How does an antibody grip a surface that is both acidic and greasy? This site, on a Nocardia protein containing a protein-tyrosine-phosphatase-like N-terminal domain, consists mainly of two helices and the loop between them. Its carboxylates are costly to strip of water unless they find polar partners, while the leucines and alanines beside them invite nonpolar cover.

The target sequence: MTQSPVDHAAHPRGDLPLDQKLALEAAAARLLREFGDHTDEHTIDHLLYSTYNRVARQAKVETFLPLLAERFTRERLQAMTAPG

The starting antibody Fv: VH: QVQLVQSGAEVKKPGASVKVSCKAFGYTSDYQSVHWVRQAPGQGLEWVGWIRPANGRTNYAQKFQGRVTMTRDTSISTAYMELSRLRSDDTAVYYCARRDVSQFLFLGFAYWGQGTMVTVSS VL: DIQMTQSPSSVSASVGDRVTIACRASQSVDKFLNWYQQRPGKAPQLLIYAASSLESGVPSRFSGSGSGTDFTLTINSLQPEDFATYYCQQSYSSPLTFGGGTKLEIK

Structure prediction before any mutation:
Amino acid sequence: MTQSPVDHAAHPRGDLPLDQKLALEAAAARLLREFGDHTDEHTIDHLLYSTYNRVARQAKVETFLPLLAERFTRERLQAMTAPG
Amino acid sequence: QVQLVQSGAEVKKPGASVKVSCKAFGYTSDYQSVHWVRQAPGQGLEWVGWIRPANGRTNYAQKFQGRVTMTRDTSISTAYMELSRLRSDDTAVYYCARRDVSQFLFLGFAYWGQGTMVTVSS
Amino acid sequence: DIQMTQSPSSVSASVGDRVTIACRASQSVDKFLNWYQQRPGKAPQLLIYAASSLESGVPSRFSGSGSGTDFTLTINSLQPEDFATYYCQQSYSSPLTFGGGTKLEIK
């Protein structure tokens, strides 16, 4: 641990570290603007959260996980909304 | 802080229509959906559907498909729910609800209107 | 559609008691489970989102746990203002669905 357990054990709005939570929330807002004509915010939240957890299990560092999760979620959303 | 204010109570006959309004005060996002939830007297909560103000896209529970129409007027921050061909079992309090735009990804409905009682009686 | 089943439908308890309310989903909703408190004649109020995250302004005696299909709401050291009806709600997929509610009565 790079900080005291007290500083990281009590995340204000969820189980994720604060910096990862904020990055994911920004990513969800971008995806909602981009795909909101075809998909609701709950679907975007679900896909982004599940994708983040999947990539997090395989990663050794957290620095780029929200961006990677956003990229894979975008690809999934594009496939779901593509014509044909 | 967001406040949702709904239109007043309505008494209707079977077969009529009702249109309920929900006006938002405070900071909201047109990209986030406005949800409608109803509660019959002494009963639990039942989701009716949502509308996204930015584009007017809607999603309705199958039970209401064909009888409900949700619309909005973004210039006055107001969403509407119209339910047609009313039956006595449509008697309920109808709520609008929204997520918090300044709080994030996993929130439920942080903001609720005060409710609109719709009574359907012959 | 994802059905949400709450138990018990009602519970009677005393001030200071610990109360636990269960919610089960008919299929996985991951962490996308919310809890609401509804006092008589009032709109519901959000208590807990994402299964375990406490909404701003909610007392710390409330806590939530679970993921997937099985969730609990726990009230530690019950207070007189806590008697109300409690609802769980999945936000995983449309149609969004609520549990049937649990009425908490103070002895």

Antibody residues are marked heavy or light, and unmarked residues are the target's. Numbering runs sequentially along each chain and follows no antibody scheme. Nothing here is measured: the structures are predicted, and every effect on binding is a judgment drawn from how a model rates the interface.

Round 1 makes heavy R52K and heavy F106E. The arginine forms a salt bridge with E41 and hydrogen bonds to the backbone of G36 and T39, while the phenylalanine rests on Y49. Predicted binding is far weaker, so the starting design remains the incumbent, our best so far. The variant cannot be placed reliably, but lysine probably struggles to match arginine's hydrogen bonds, and glutamate brings negative charge to an acidic site.

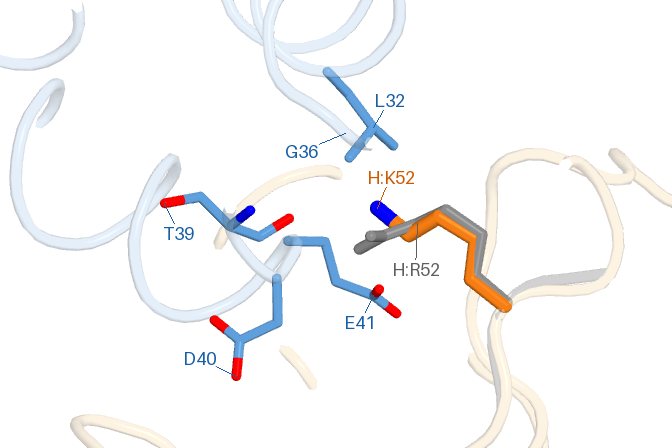
Heavy R52K is laid onto the earlier pose near G36, T39 and E41, with the old side chain gray, the new one orange and target residues blue. The close-ups each come from a single predicted structure, whose polar contacts are dashed; the text follows the consensus of the predictions, so the two can differ.

Round 2 pairs heavy F104I, whose original ring contacts K21 and E25, with light Y92L, replacing a hydrogen-bond partner of H46. Computed binding hardly moves, and the incumbent stays. Isoleucine lies against A28, A29 and L32, and leucine still touches H46, suggesting that aliphatic side chains can stand in for these rings.

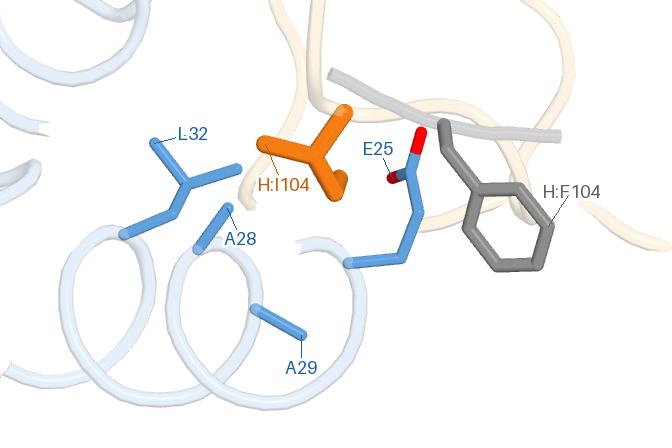
Heavy F104I appears beside E25, A28, A29 and L32, with the old binder laid onto the new pose.

Round 3 introduces heavy N55Y and light S91Y. The asparagine hydrogen bonds to D37, and the serine grazes H42. By the model, this variant is less likely to bind. With no dependable pose, we can only suspect crowding or a lost hydrogen bond.

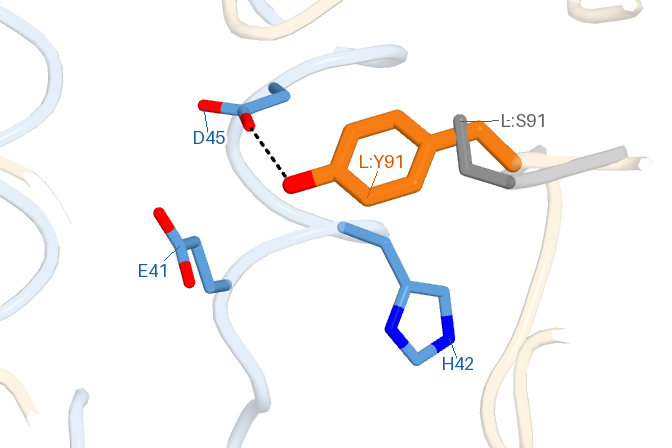
Light S91Y is shown with E41, H42 and D45.

Round 4 tries light D30Y, at a contact with Y49, and light S94T, at a hydrogen bond to D40. The predicted loss is large. No trustworthy pose emerges, so contacts cannot tell us which substitution is responsible.

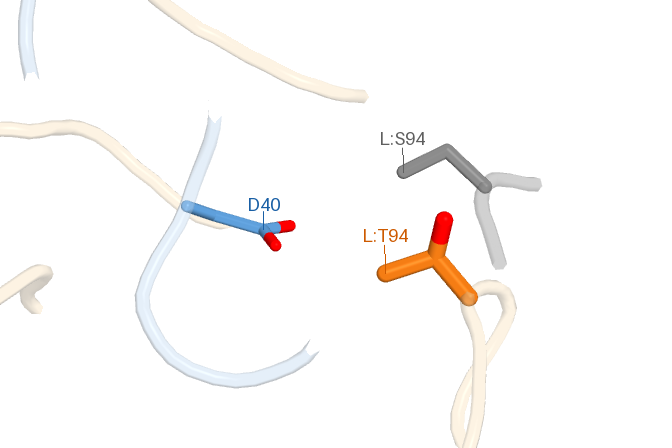
Light S94T is shown beside D40.

Round 5 changes that same partner of D40 with light S94Q and adds light S56R, where the serine has no regular contact. Computed binding goes down, again with an uncertain pose. Both this loss and the previous one involve light S94, hinting that a small hydroxyl side chain suits it.

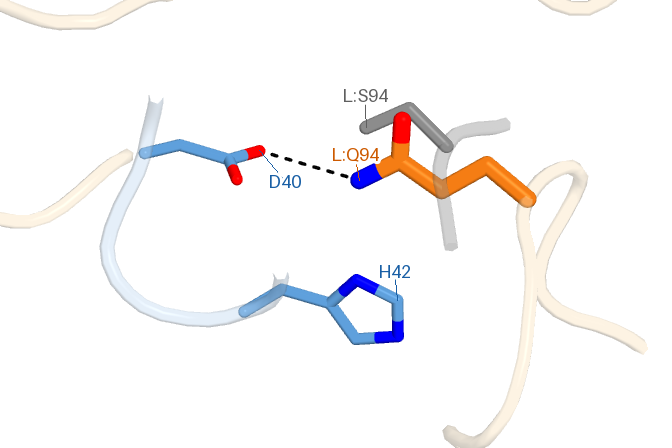
Light S94Q is drawn with D40 and H42.

Round 6 makes heavy V101P and heavy Q103R in the third heavy-chain binding loop, CDR-H3, where neither original residue steadily touches the target. Predicted binding is stronger, and both substitutions enter the incumbent. The new arginine brushes E25, and the proline makes no lasting contact. Elsewhere, heavy R52 gains a salt bridge to D37 and heavy F104 gains contact with A29 and a backbone hydrogen bond to E25, though heavy S33 loses a hydrogen bond to E41. Proline may steady the loop while arginine complements the site's charge.

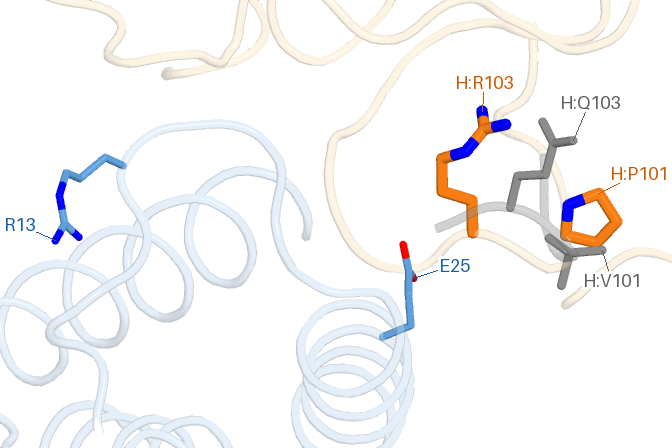
Heavy V101P and heavy Q103R are shown with R13 and E25.

Round 7 combines heavy R57H with light F32M. The arginine leans on H38, and the phenylalanine covers D45, H46 and Y49. The result is a predicted loss. Histidine touches D37, methionine keeps the ring's neighbors, and heavy R52 loses its salt bridge to D37. Reduced positive charge or the loss of a flat aromatic face could explain it.

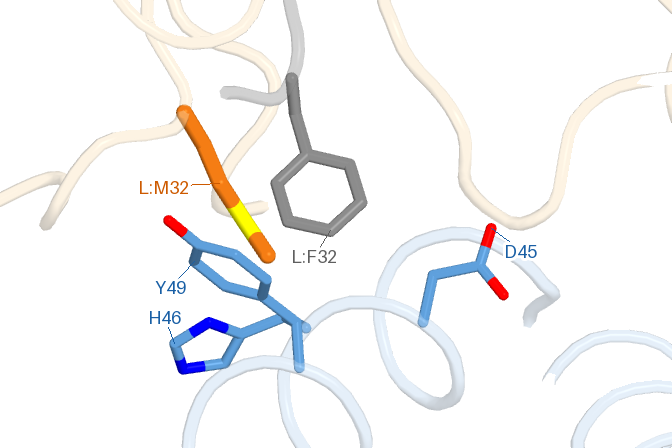
Light F32M is drawn with D45, H46 and Y49.

Round 8 tests heavy S33Y, at a backbone hydrogen bond to E41, and light S91N, at the fringe of H42. Predicted binding weakens. Tyrosine meets D40 and E41 and asparagine makes a backbone hydrogen bond to H42, but heavy L107 leaves E41. Larger residues may disturb their neighbors even as they add contacts.

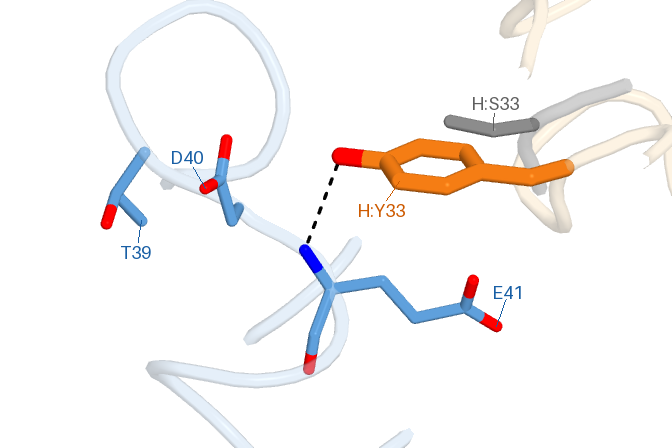
Heavy S33Y appears with T39, D40 and E41.

Round 9 brings heavy Y31D, heavy D100S, heavy S102T and heavy G108S. The tyrosine lies against L32 and R33, the serine skims E25, and the other two lack steady contacts. Computed binding goes up, and all four are carried forward. The new aspartate keeps the tyrosine's neighbors and adds a salt bridge to R33, while the other positions remain marginal. That charge pair is a plausible cause, but so is removing an acid from CDR-H3.

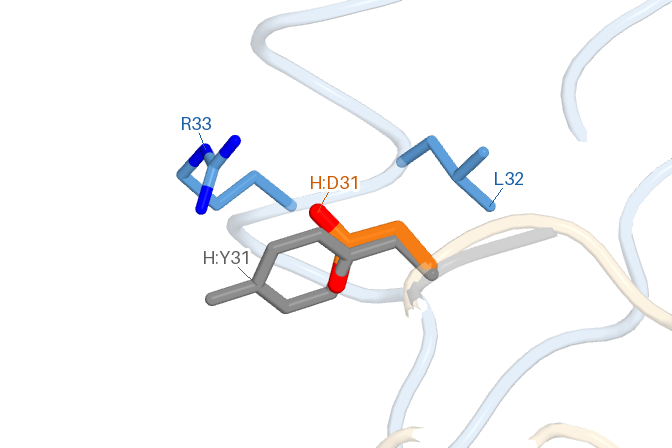
Heavy Y31D is shown with L32 and R33.

Round 10 replaces that salt-bridging aspartate through heavy D31F and alters a contact with Y49 through light K31G. The model finds binding less likely. Phenylalanine still touches L32 and R33 but cannot pair charges, and glycine loses Y49. Either missing interaction could matter.

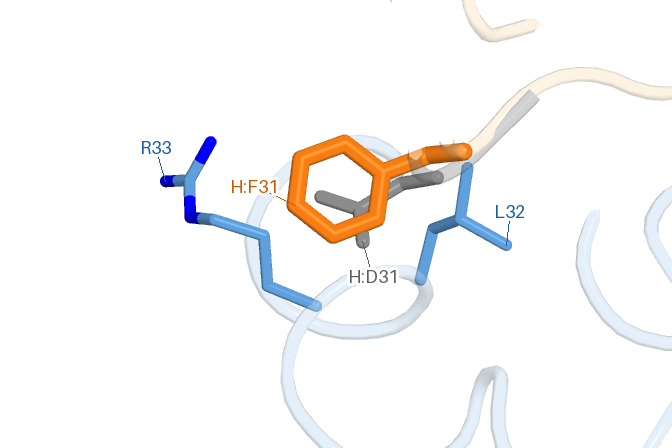
Heavy D31F is shown with L32 and R33.

Round 11 makes heavy Q32H and light Y92G. The glutamine only just reaches L32 and E41, whereas the tyrosine sits against H46. Computed binding falls. Histidine gains a hydrogen bond to E41, but glycine scarcely reaches H46, and heavy R57 loses a salt bridge to D40. Since leucine is tolerated at light 92, the position probably needs some bulk.

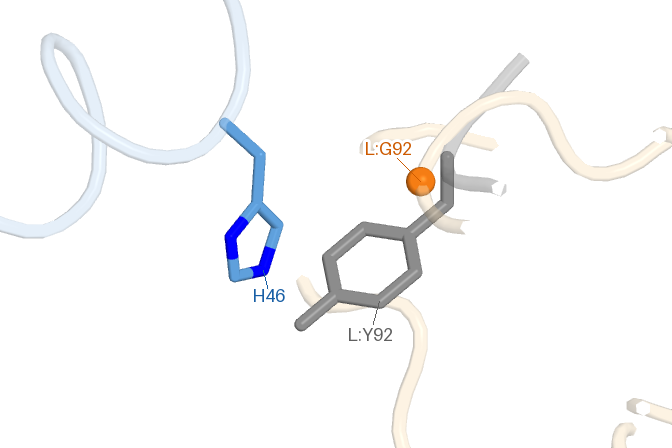
Light Y92G is drawn beside H46.

Round 12 tries heavy L105I and heavy F106Y. The leucine contacts L24 and D45, the phenylalanine contacts Y49, and their backbones bond to E25 and D45 respectively. Predicted binding is weaker. Both backbone bonds survive and tyrosine stays on Y49, while isoleucine trades D45 for A28 and L48. The contacts offer no clear explanation, though altered branching or the added hydroxyl may fit poorly.

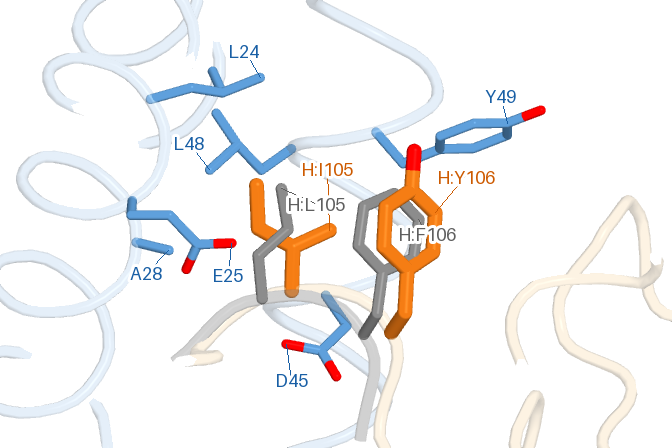
Heavy L105I and heavy F106Y appear with L24, E25, A28, D45, L48 and Y49.

Round 13 combines heavy R57E, heavy R99G, light S52Q and light S94L. Heavy R57 spans the loop from G36 to D40, and heavy R99 forms salt bridges with E41 and D45. Light S52 grazes G14, and light S94 has a backbone hydrogen bond to H42. A predicted loss follows. Glutamine bonds to D15 and leucine touches D40, but the arginines' salt bridges are gone, which probably costs more on so acidic a surface.

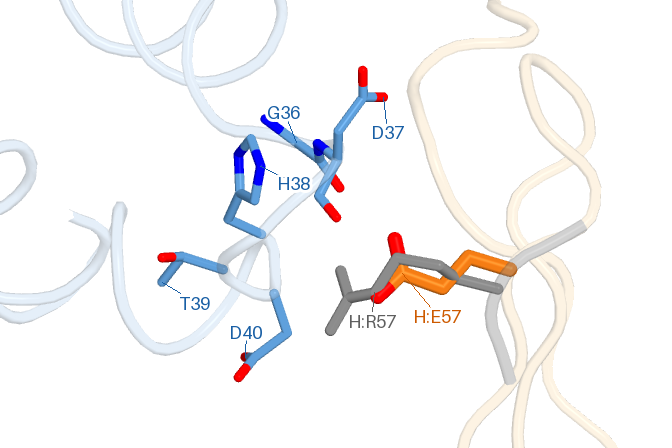
Heavy R57E is shown along the target loop from G36 to D40.

Round 14 makes heavy T28I, where threonine has no consistent contact, and heavy L107P, where leucine's backbone bonds to D45. This is a predicted gain, and the incumbent takes both. Isoleucine remains without a steady partner, while proline nestles against H42 and D45. Heavy L105 reaches Y49, and heavy N55 and light S94 gain hydrogen bonds, although heavy R57 and heavy F106 give up polar contacts. Proline may favor a well-fitting loop shape, but its effect is not isolated.

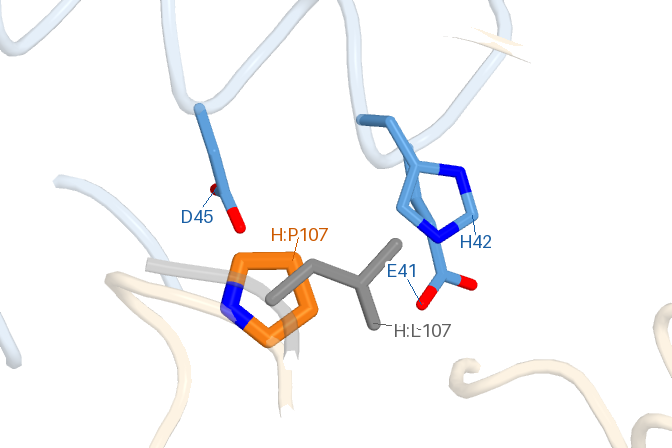
Heavy L107P is drawn with E41, H42 and D45.

Round 15 pairs heavy N59I, on the edge of D40, with light Y92V, where tyrosine touches H46 and bonds to it through the backbone. Predicted binding is essentially unchanged, and neither is kept. Isoleucine stays peripheral, valine still covers H46, and light D30 picks up a hydrogen bond to that histidine. Again, a nonpolar side chain seems sufficient at light 92.

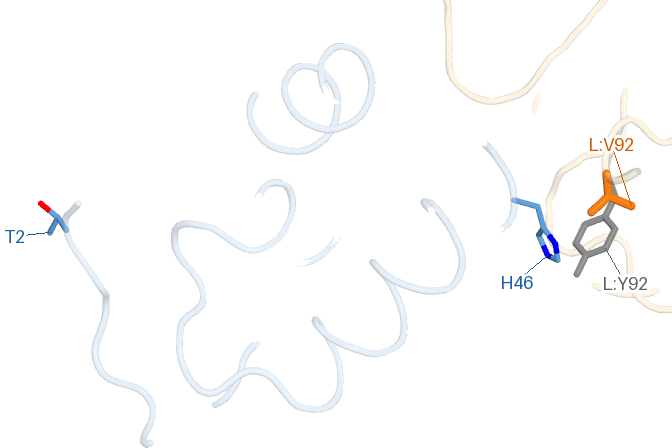
Light Y92V appears with T2 and H46.

Round 16 tests heavy F104Y and light S91T. The phenylalanine lies over A28, A29 and L32, and the serine brushes H42. Computed binding drops sharply. Both new residues keep those neighbors, yet heavy D31 loses L32, heavy L105 loses Y49, and light S94 loses its bond to D40. A hydroxyl on the nonpolar patch or extra bulk at light 91 may shift the interface.

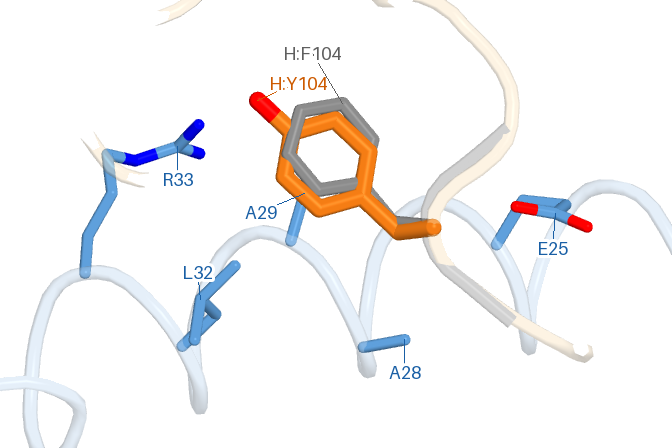
Heavy F104Y is shown with E25, A28, A29, L32 and R33.

The best design is the incumbent from round 14, which the model rates far more likely to bind than the start. Its substitutions are all in the heavy chain: T28I, Y31D, D100S, V101P, S102T, Q103R, L107P and G108S.

Its sequence: VH: QVQLVQSGAEVKKPGASVKVSCKAFGYISDDQSVHWVRQAPGQGLEWVGWIRPANGRTNYAQKFQGRVTMTRDTSISTAYMELSRLRSDDTAVYYCARRSPTRFLFPSFAYWGQGTMVTVSS VL: DIQMTQSPSSVSASVGDRVTIACRASQSVDKFLNWYQQRPGKAPQLLIYAASSLESGVPSRFSGSGSGTDFTLTINSLQPEDFATYYCQQSYSSPLTFGGGTKLEIK

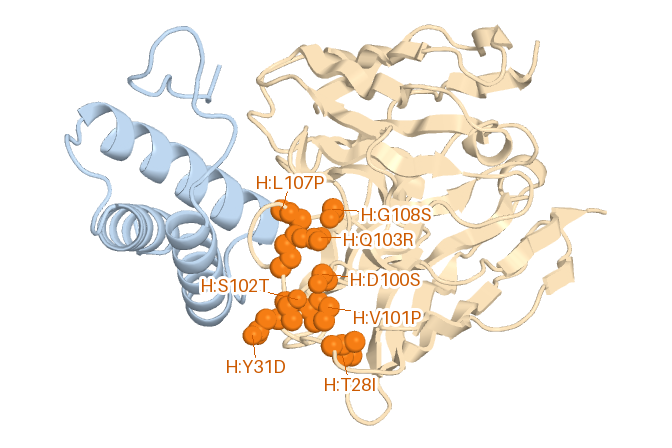
The whole final complex shows the target in pale blue and the binder in pale orange, with side chains that differ from the start as orange spheres.

What does this target want? For its acidic stretch, the predictions favor positive charge and hydrogen-bond donors: heavy R52 and heavy N55 at D37, heavy R57 beside H38, heavy R99 at E41 and D45, and serines at heavy 33 and light 94. Near R33 they favor aspartate at heavy 31, although its salt bridge does not persist in the final structure.

Along the helices, they favor nonpolar cover: heavy F104 over A28, A29 and L32, heavy L105, heavy F106 and light F32 around Y49, heavy P107 against H42 and D45, and tyrosine, leucine or valine at light 92 against H46. They disfavor designs that remove the interface arginines, enlarge light S91, light S94 or heavy S33, add polar groups at heavy 104 or heavy 106, or cut contacting side chains back to glycine. Because every round changes several residues together, each of these preferences remains an inference.